Biochemist: The target is a bacterial cytoplasmic protein, or possibly one domain of it: MKKLVGTVTEEEKIEIQTLFERRNGLNELAKIVTIDNEALYEKLVKDLGETGRKFQNWWDCMANQYQWEKSENGSWEINFSTNEIYLVYEN

The starting minibinder has 66 residues: SKSEEIIILLKLILQYIINNKLSSEEMRDIRDFLRELRERYKDEHRSIAFMIEFIIDVLEEKLDEQ

Where do they meet?

Structural biologist: On a largely helical surface of the target, where hydrophobic L26, L29, I32, L40 and L44 lie among charged residues such as E21, R22, E28, K31 and K43. The binder faces it with helices 1 and 3. All the structures and binding effects here are computed, so take them as plausible guesses rather than measurements.

Biochemist: The first design combines F54Y and E61D in helix 3. F54 touches target L26, L29, L40, K43 and L44, while E61 forms a salt bridge with target K43. What is your verdict?

Structural biologist: Unfavourable; predicted binding goes down, and the starting design remains the current lead. The binder cannot be placed reliably, so its new contacts are unknown. Burying tyrosine's hydroxyl among leucines may be costly, but this design doesn't separate the two mutations.

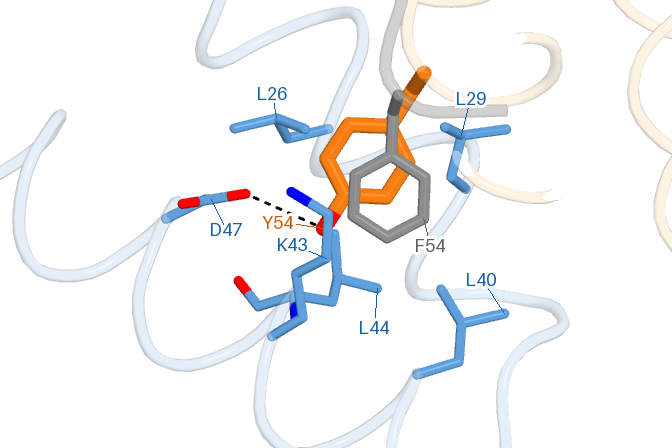
F54Y, with the old side chain in gray, the new one in orange, and target L26, L29, L40, K43, L44 and D47 in blue. Throughout, dashed lines are the polar contacts of just the one model drawn; a bond that most other predictions lack is treated as absent in the text.

Biochemist: K11, in helix 1, rests against target I32 and pairs with target E28, but also lies near target K31. Does K11Q improve or worsen binding?

Structural biologist: It improves predicted binding and joins the current lead. Q11 keeps the I32 contact and hydrogen-bonds to the backbone of E28, while binder E61 loses its packing against target K43. Removing a positive charge beside K31, together with the new hydrogen bond, probably outweighs the lost salt bridge.

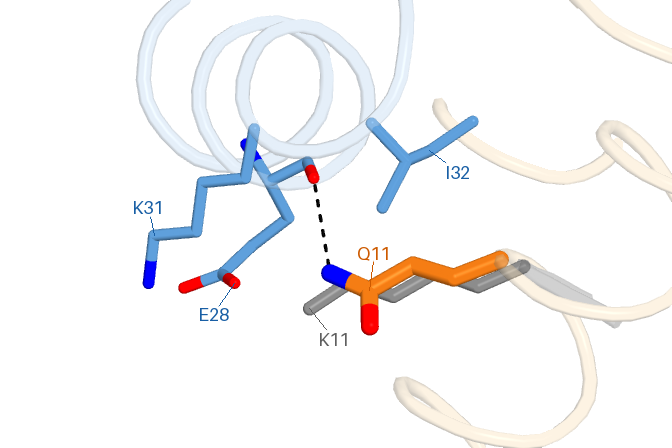
K11Q beside target E28, K31 and I32.

Biochemist: Back to binder F54, in the target's leucine cluster. Would ordering F54D give me a better binder than I have now?

Structural biologist: No, it is predicted to be far worse, and no dependable bound arrangement emerges. Aspartate likely leaves the ring's space unfilled and puts a charge where it is poorly hydrated. Nearby target K43 apparently cannot compensate.

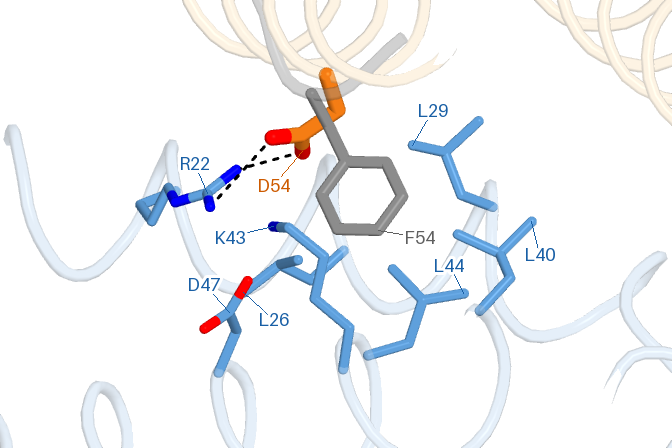
F54D with target R22, L26, L29, L40, K43, L44 and D47.

Biochemist: E25, in helix 2, has no consistent contact with the target. How do you judge E25R?

Structural biologist: Neutral; predicted binding is about flat, so E25 stays. Arginine finds no lasting partner either, which probably explains why the charge reversal matters little. Elsewhere, binder S47 picks up a contact with target E21, without evident benefit.

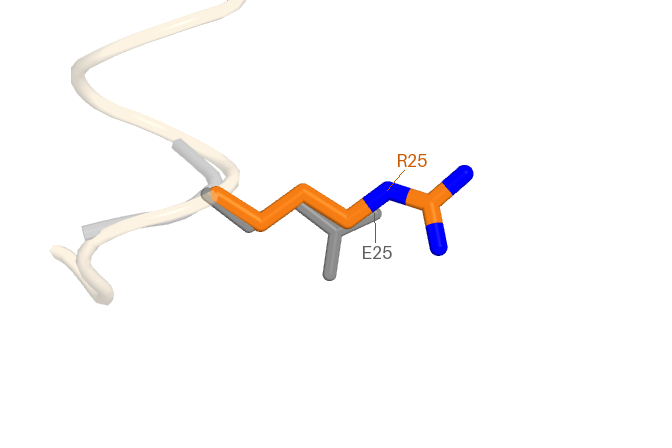
E25R, with no target residue close enough to draw.

Biochemist: In helix 3, M51 lies against target G25, E28 and L29, and D57 forms a salt bridge with target K43. Does M51V with D57A help or hurt?

Structural biologist: It hurts predicted binding badly. V51 still meets G25 and L29 but not E28, and A57 only grazes K43. Binder S47 also loses target N24, and binder E61 loses its bridge to K43. Short, branched valine may cover the space over the glycine less well than methionine, though the lost charge pairs could matter too.

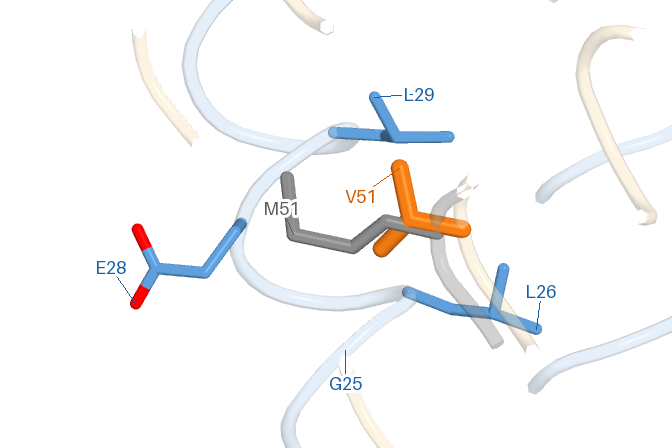
M51V with target G25, L26, E28 and L29.

Biochemist: Also in helix 3, R46 hydrogen-bonds to target T18 and packs against it and target E21, while E53 just brushes target R22. Would R46Q with E53L be a better binder to order?

Structural biologist: No, the prediction is for an equivalent one, and neither mutation is kept. Q46 retains the T18 hydrogen bond and the E21 contact, while L53 makes no stable contact. Glutamine seems an adequate substitute at this polar spot.

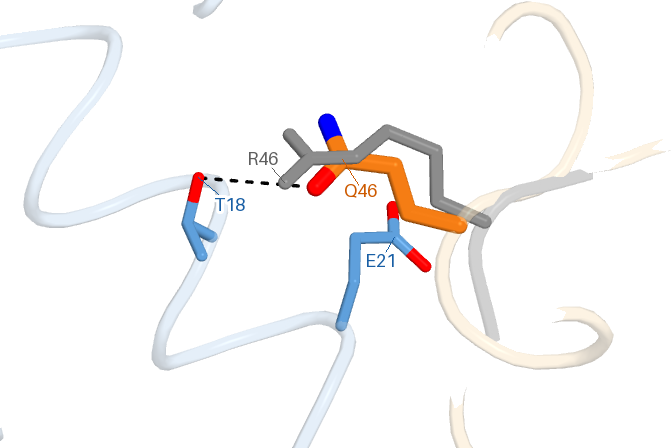
R46Q beside target T18 and E21.

Biochemist: L14, in helix 1, touches target L29, I32 and L40. What is the verdict on L14Q together with M51V, again replacing the methionine over target G25, E28 and L29?

Structural biologist: Strongly unfavourable; computed binding falls steeply, and the binder's placement becomes uncertain. A polar amide probably suits that hydrophobic patch poorly. Both designs containing M51V fare very badly, which casts suspicion on it, but neither isolates it.

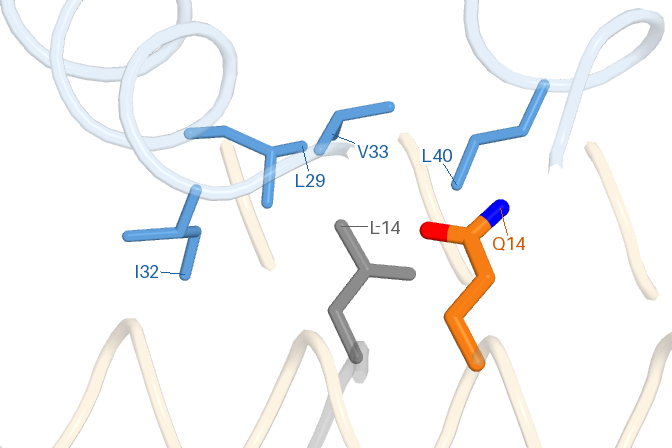
L14Q with target L29, I32, V33 and L40.

Biochemist: K2, at the start of helix 1, has no regular target contact, and E61 pairs with target K43. Does K2P with E61D improve or worsen binding?

Structural biologist: The pair improves predicted binding, and both mutations enter the current lead. P2 stays off the target and D61 keeps the salt bridge, so the contacts don't explain the gain, and I can't assign it to either mutation. It does make F54Y the likelier culprit in the first design.

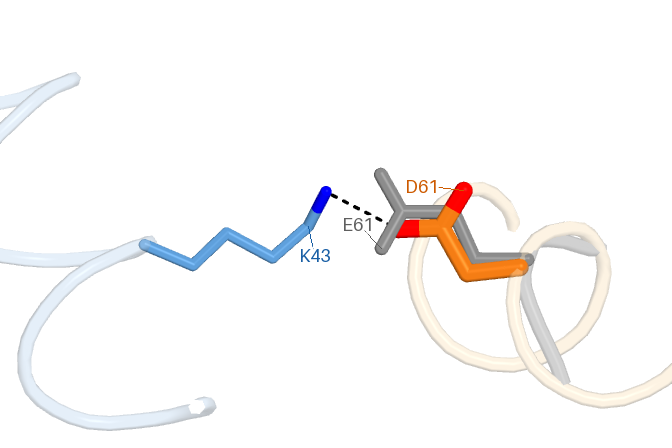
E61D beside target K43.

Biochemist: Would R46Q alone, replacing the arginine against target T18 and E21, get me a better binder?

Structural biologist: No, expect a comparable one, so R46 stays. Here Q46 touches E21 but loses T18, and binder S47 slips away from target N24. Those lost contacts seem to contribute little.

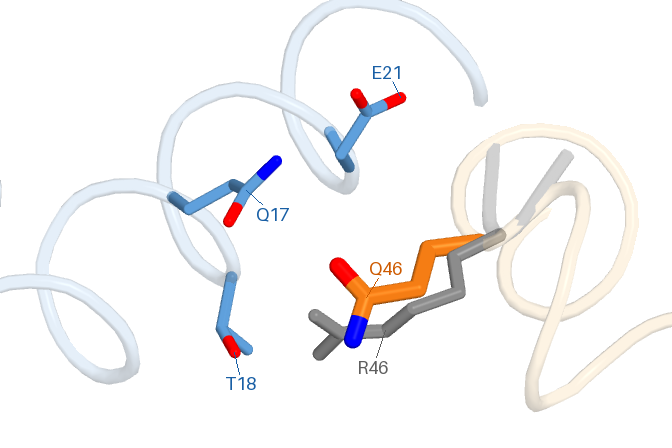
R46Q with target Q17, T18 and E21.

Biochemist: E36, in helix 2, has no lasting partner on the target. What is your call on E36G?

Structural biologist: Neutral; modelled binding hardly moves, and the mutation isn't kept. G36 doesn't engage the target either. Glycine can destabilize a helix, but no such cost is apparent here.

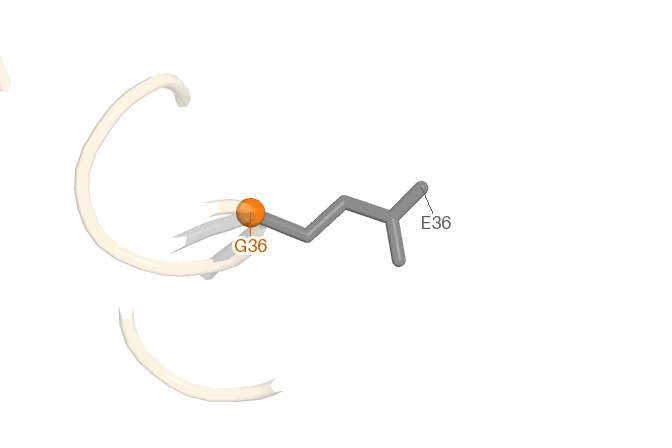
E36G, with no target residue near enough to show.

Biochemist: D57 lies against target K43 and pairs with its charge. Can you tell me whether D57S improves or worsens binding to the target?

Structural biologist: It improves modelled binding, so S57 goes into the current lead. Serine replaces the salt bridge with a hydrogen bond to K43. With binder D61 already pairing with that lysine, a small neutral partner may suit it better than a second carboxylate. The alanine in the earlier design cannot offer that bond.

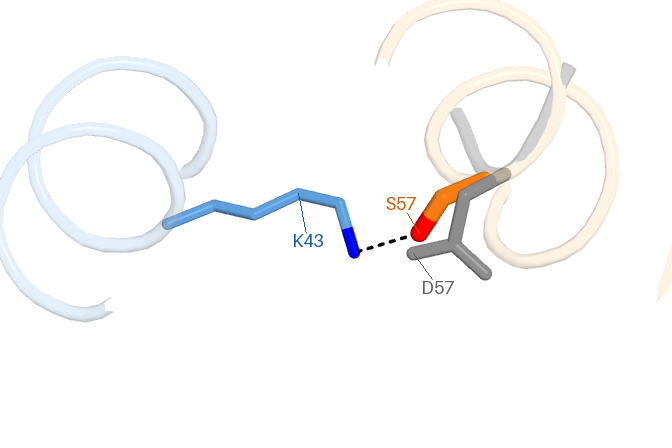
D57S beside target K43.

Biochemist: F50, in helix 3, sits against target T18, E21 and R22, and R46 shares the first two. Should I order R46L with F50W for a better binder?

Structural biologist: No, it is expected to bind far worse. W50 keeps the same neighbours, but L46 loses T18, binder S47 loses target N24, and binder E53 loses a salt bridge to R22. Since R46Q gives up T18 at little cost, I suspect the larger ring disturbs the fit, although leucine may share the blame.

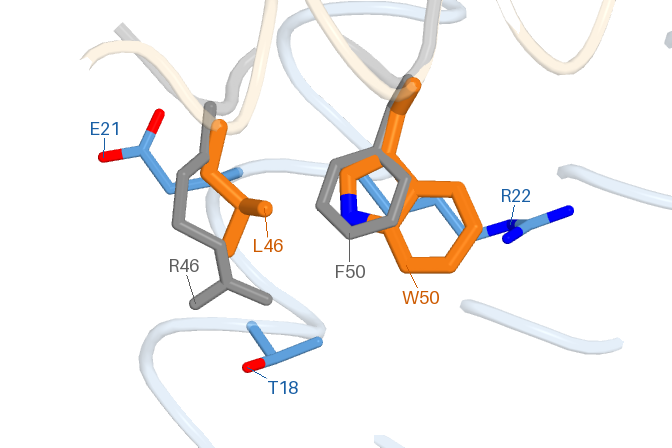
F50W and R46L with target T18, E21 and R22.

Biochemist: With S57 in place, R46 still hydrogen-bonds to target T18 and touches target E21. What verdict does R46Q get now?

Structural biologist: Neutral again; predicted binding is roughly level, and the current lead stands. Q46 keeps only the E21 contact, further suggesting that arginine's charge and hydrogen bond are dispensable.

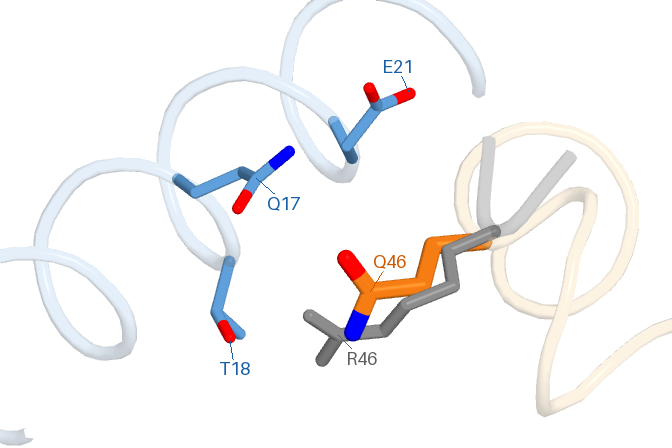
R46Q alongside target Q17, T18 and E21.

Biochemist: Q15, in helix 1, leans on target I32. Does Q15W strengthen or weaken binding?

Structural biologist: It weakens predicted binding. Despite its size, W15 scarcely contacts I32. The rigid ring probably cannot settle where flexible glutamine does, and added hydrophobic surface is of little use unless it packs.

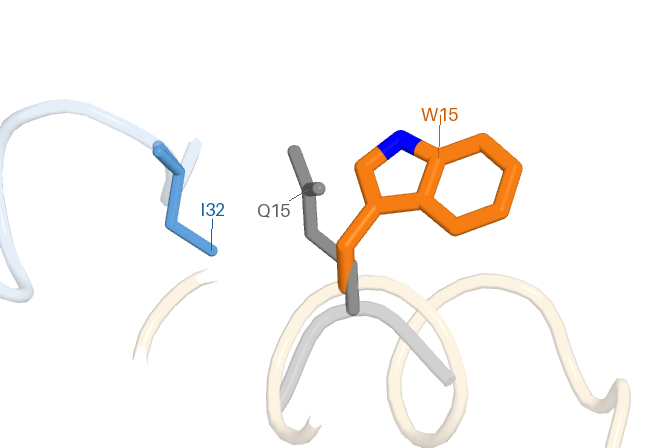
Q15W beside target I32.

Biochemist: Neither I6 in helix 1 nor R38 in helix 2 consistently touches the target. Would ordering I6A with R38Y give me a better binder?

Structural biologist: Yes, a better one by prediction, and both are carried forward. Neither new side chain engages the target, so the contacts offer no explanation. An effect on the binder's own fold is possible, from either mutation or both.

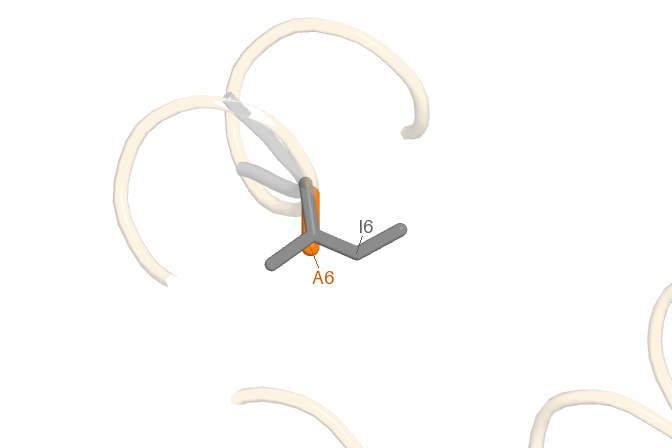
I6A, with no target residue within drawing range.

Biochemist: F50 contacts target T18, E21 and R22, while V58, further along helix 3, meets target L40 and K43. How do you rate F50M with V58L?

Structural biologist: Unfavourable; computed binding drops. M50 holds on to R22 alone, whereas L58 keeps both neighbours. Losing the ring's broad face is a plausible cause, but I can't exclude crowding by leucine.

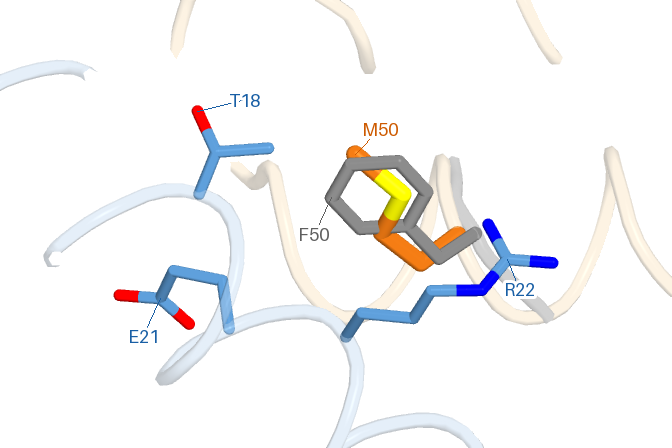
F50M with target T18, E21 and R22.

Biochemist: Which design comes out best overall?

Structural biologist: The one carrying K2P, I6A, K11Q, R38Y, D57S and E61D. It is predicted to bind far better than the start, with a confidently modelled interface: SPSEEAIILLQLILQYIINNKLSSEEMRDIRDFLRELYERYKDEHRSIAFMIEFIISVLEDKLDEQ

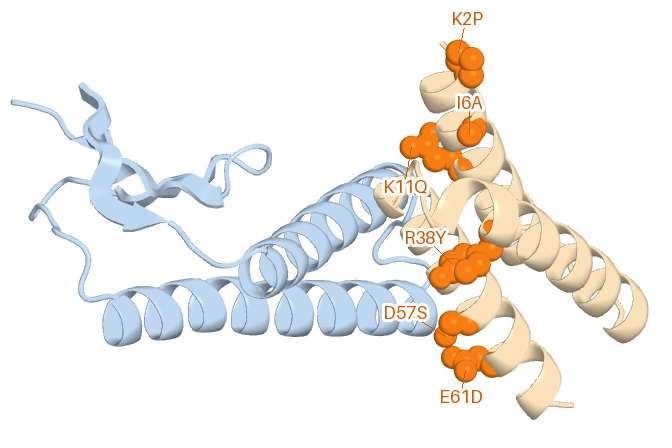
The final complex, with the target in pale blue, the binder in pale orange and the side chains that differ from the start as orange spheres.

Biochemist: So what does this target want from a binder?

Structural biologist: The predictions favour a close-fitting hydrophobic centre: binder F54 in the target's leucine cluster, L14 against target L29 and I32, M51 across target G25, E28 and L29, and F50 against target T18, E21 and R22. The case is clearest for F54, since the other three change only in paired mutations.

Around that centre, they favour neutral glutamine at binder position 11, near target E28 and K31, and a small hydrogen-bonding residue at 57, with an acid at 61 pairing with target K43. Binder position 46 accepts arginine or glutamine, and changes away from the interface can help for reasons the contacts don't reveal.

They argue against a charge at binder position 54, lysine at 11 and tryptophan at 15. More tentatively, they discourage adding polar groups at 14 or 54, shortening the side chain at 51, and enlarging or removing the ring at 50.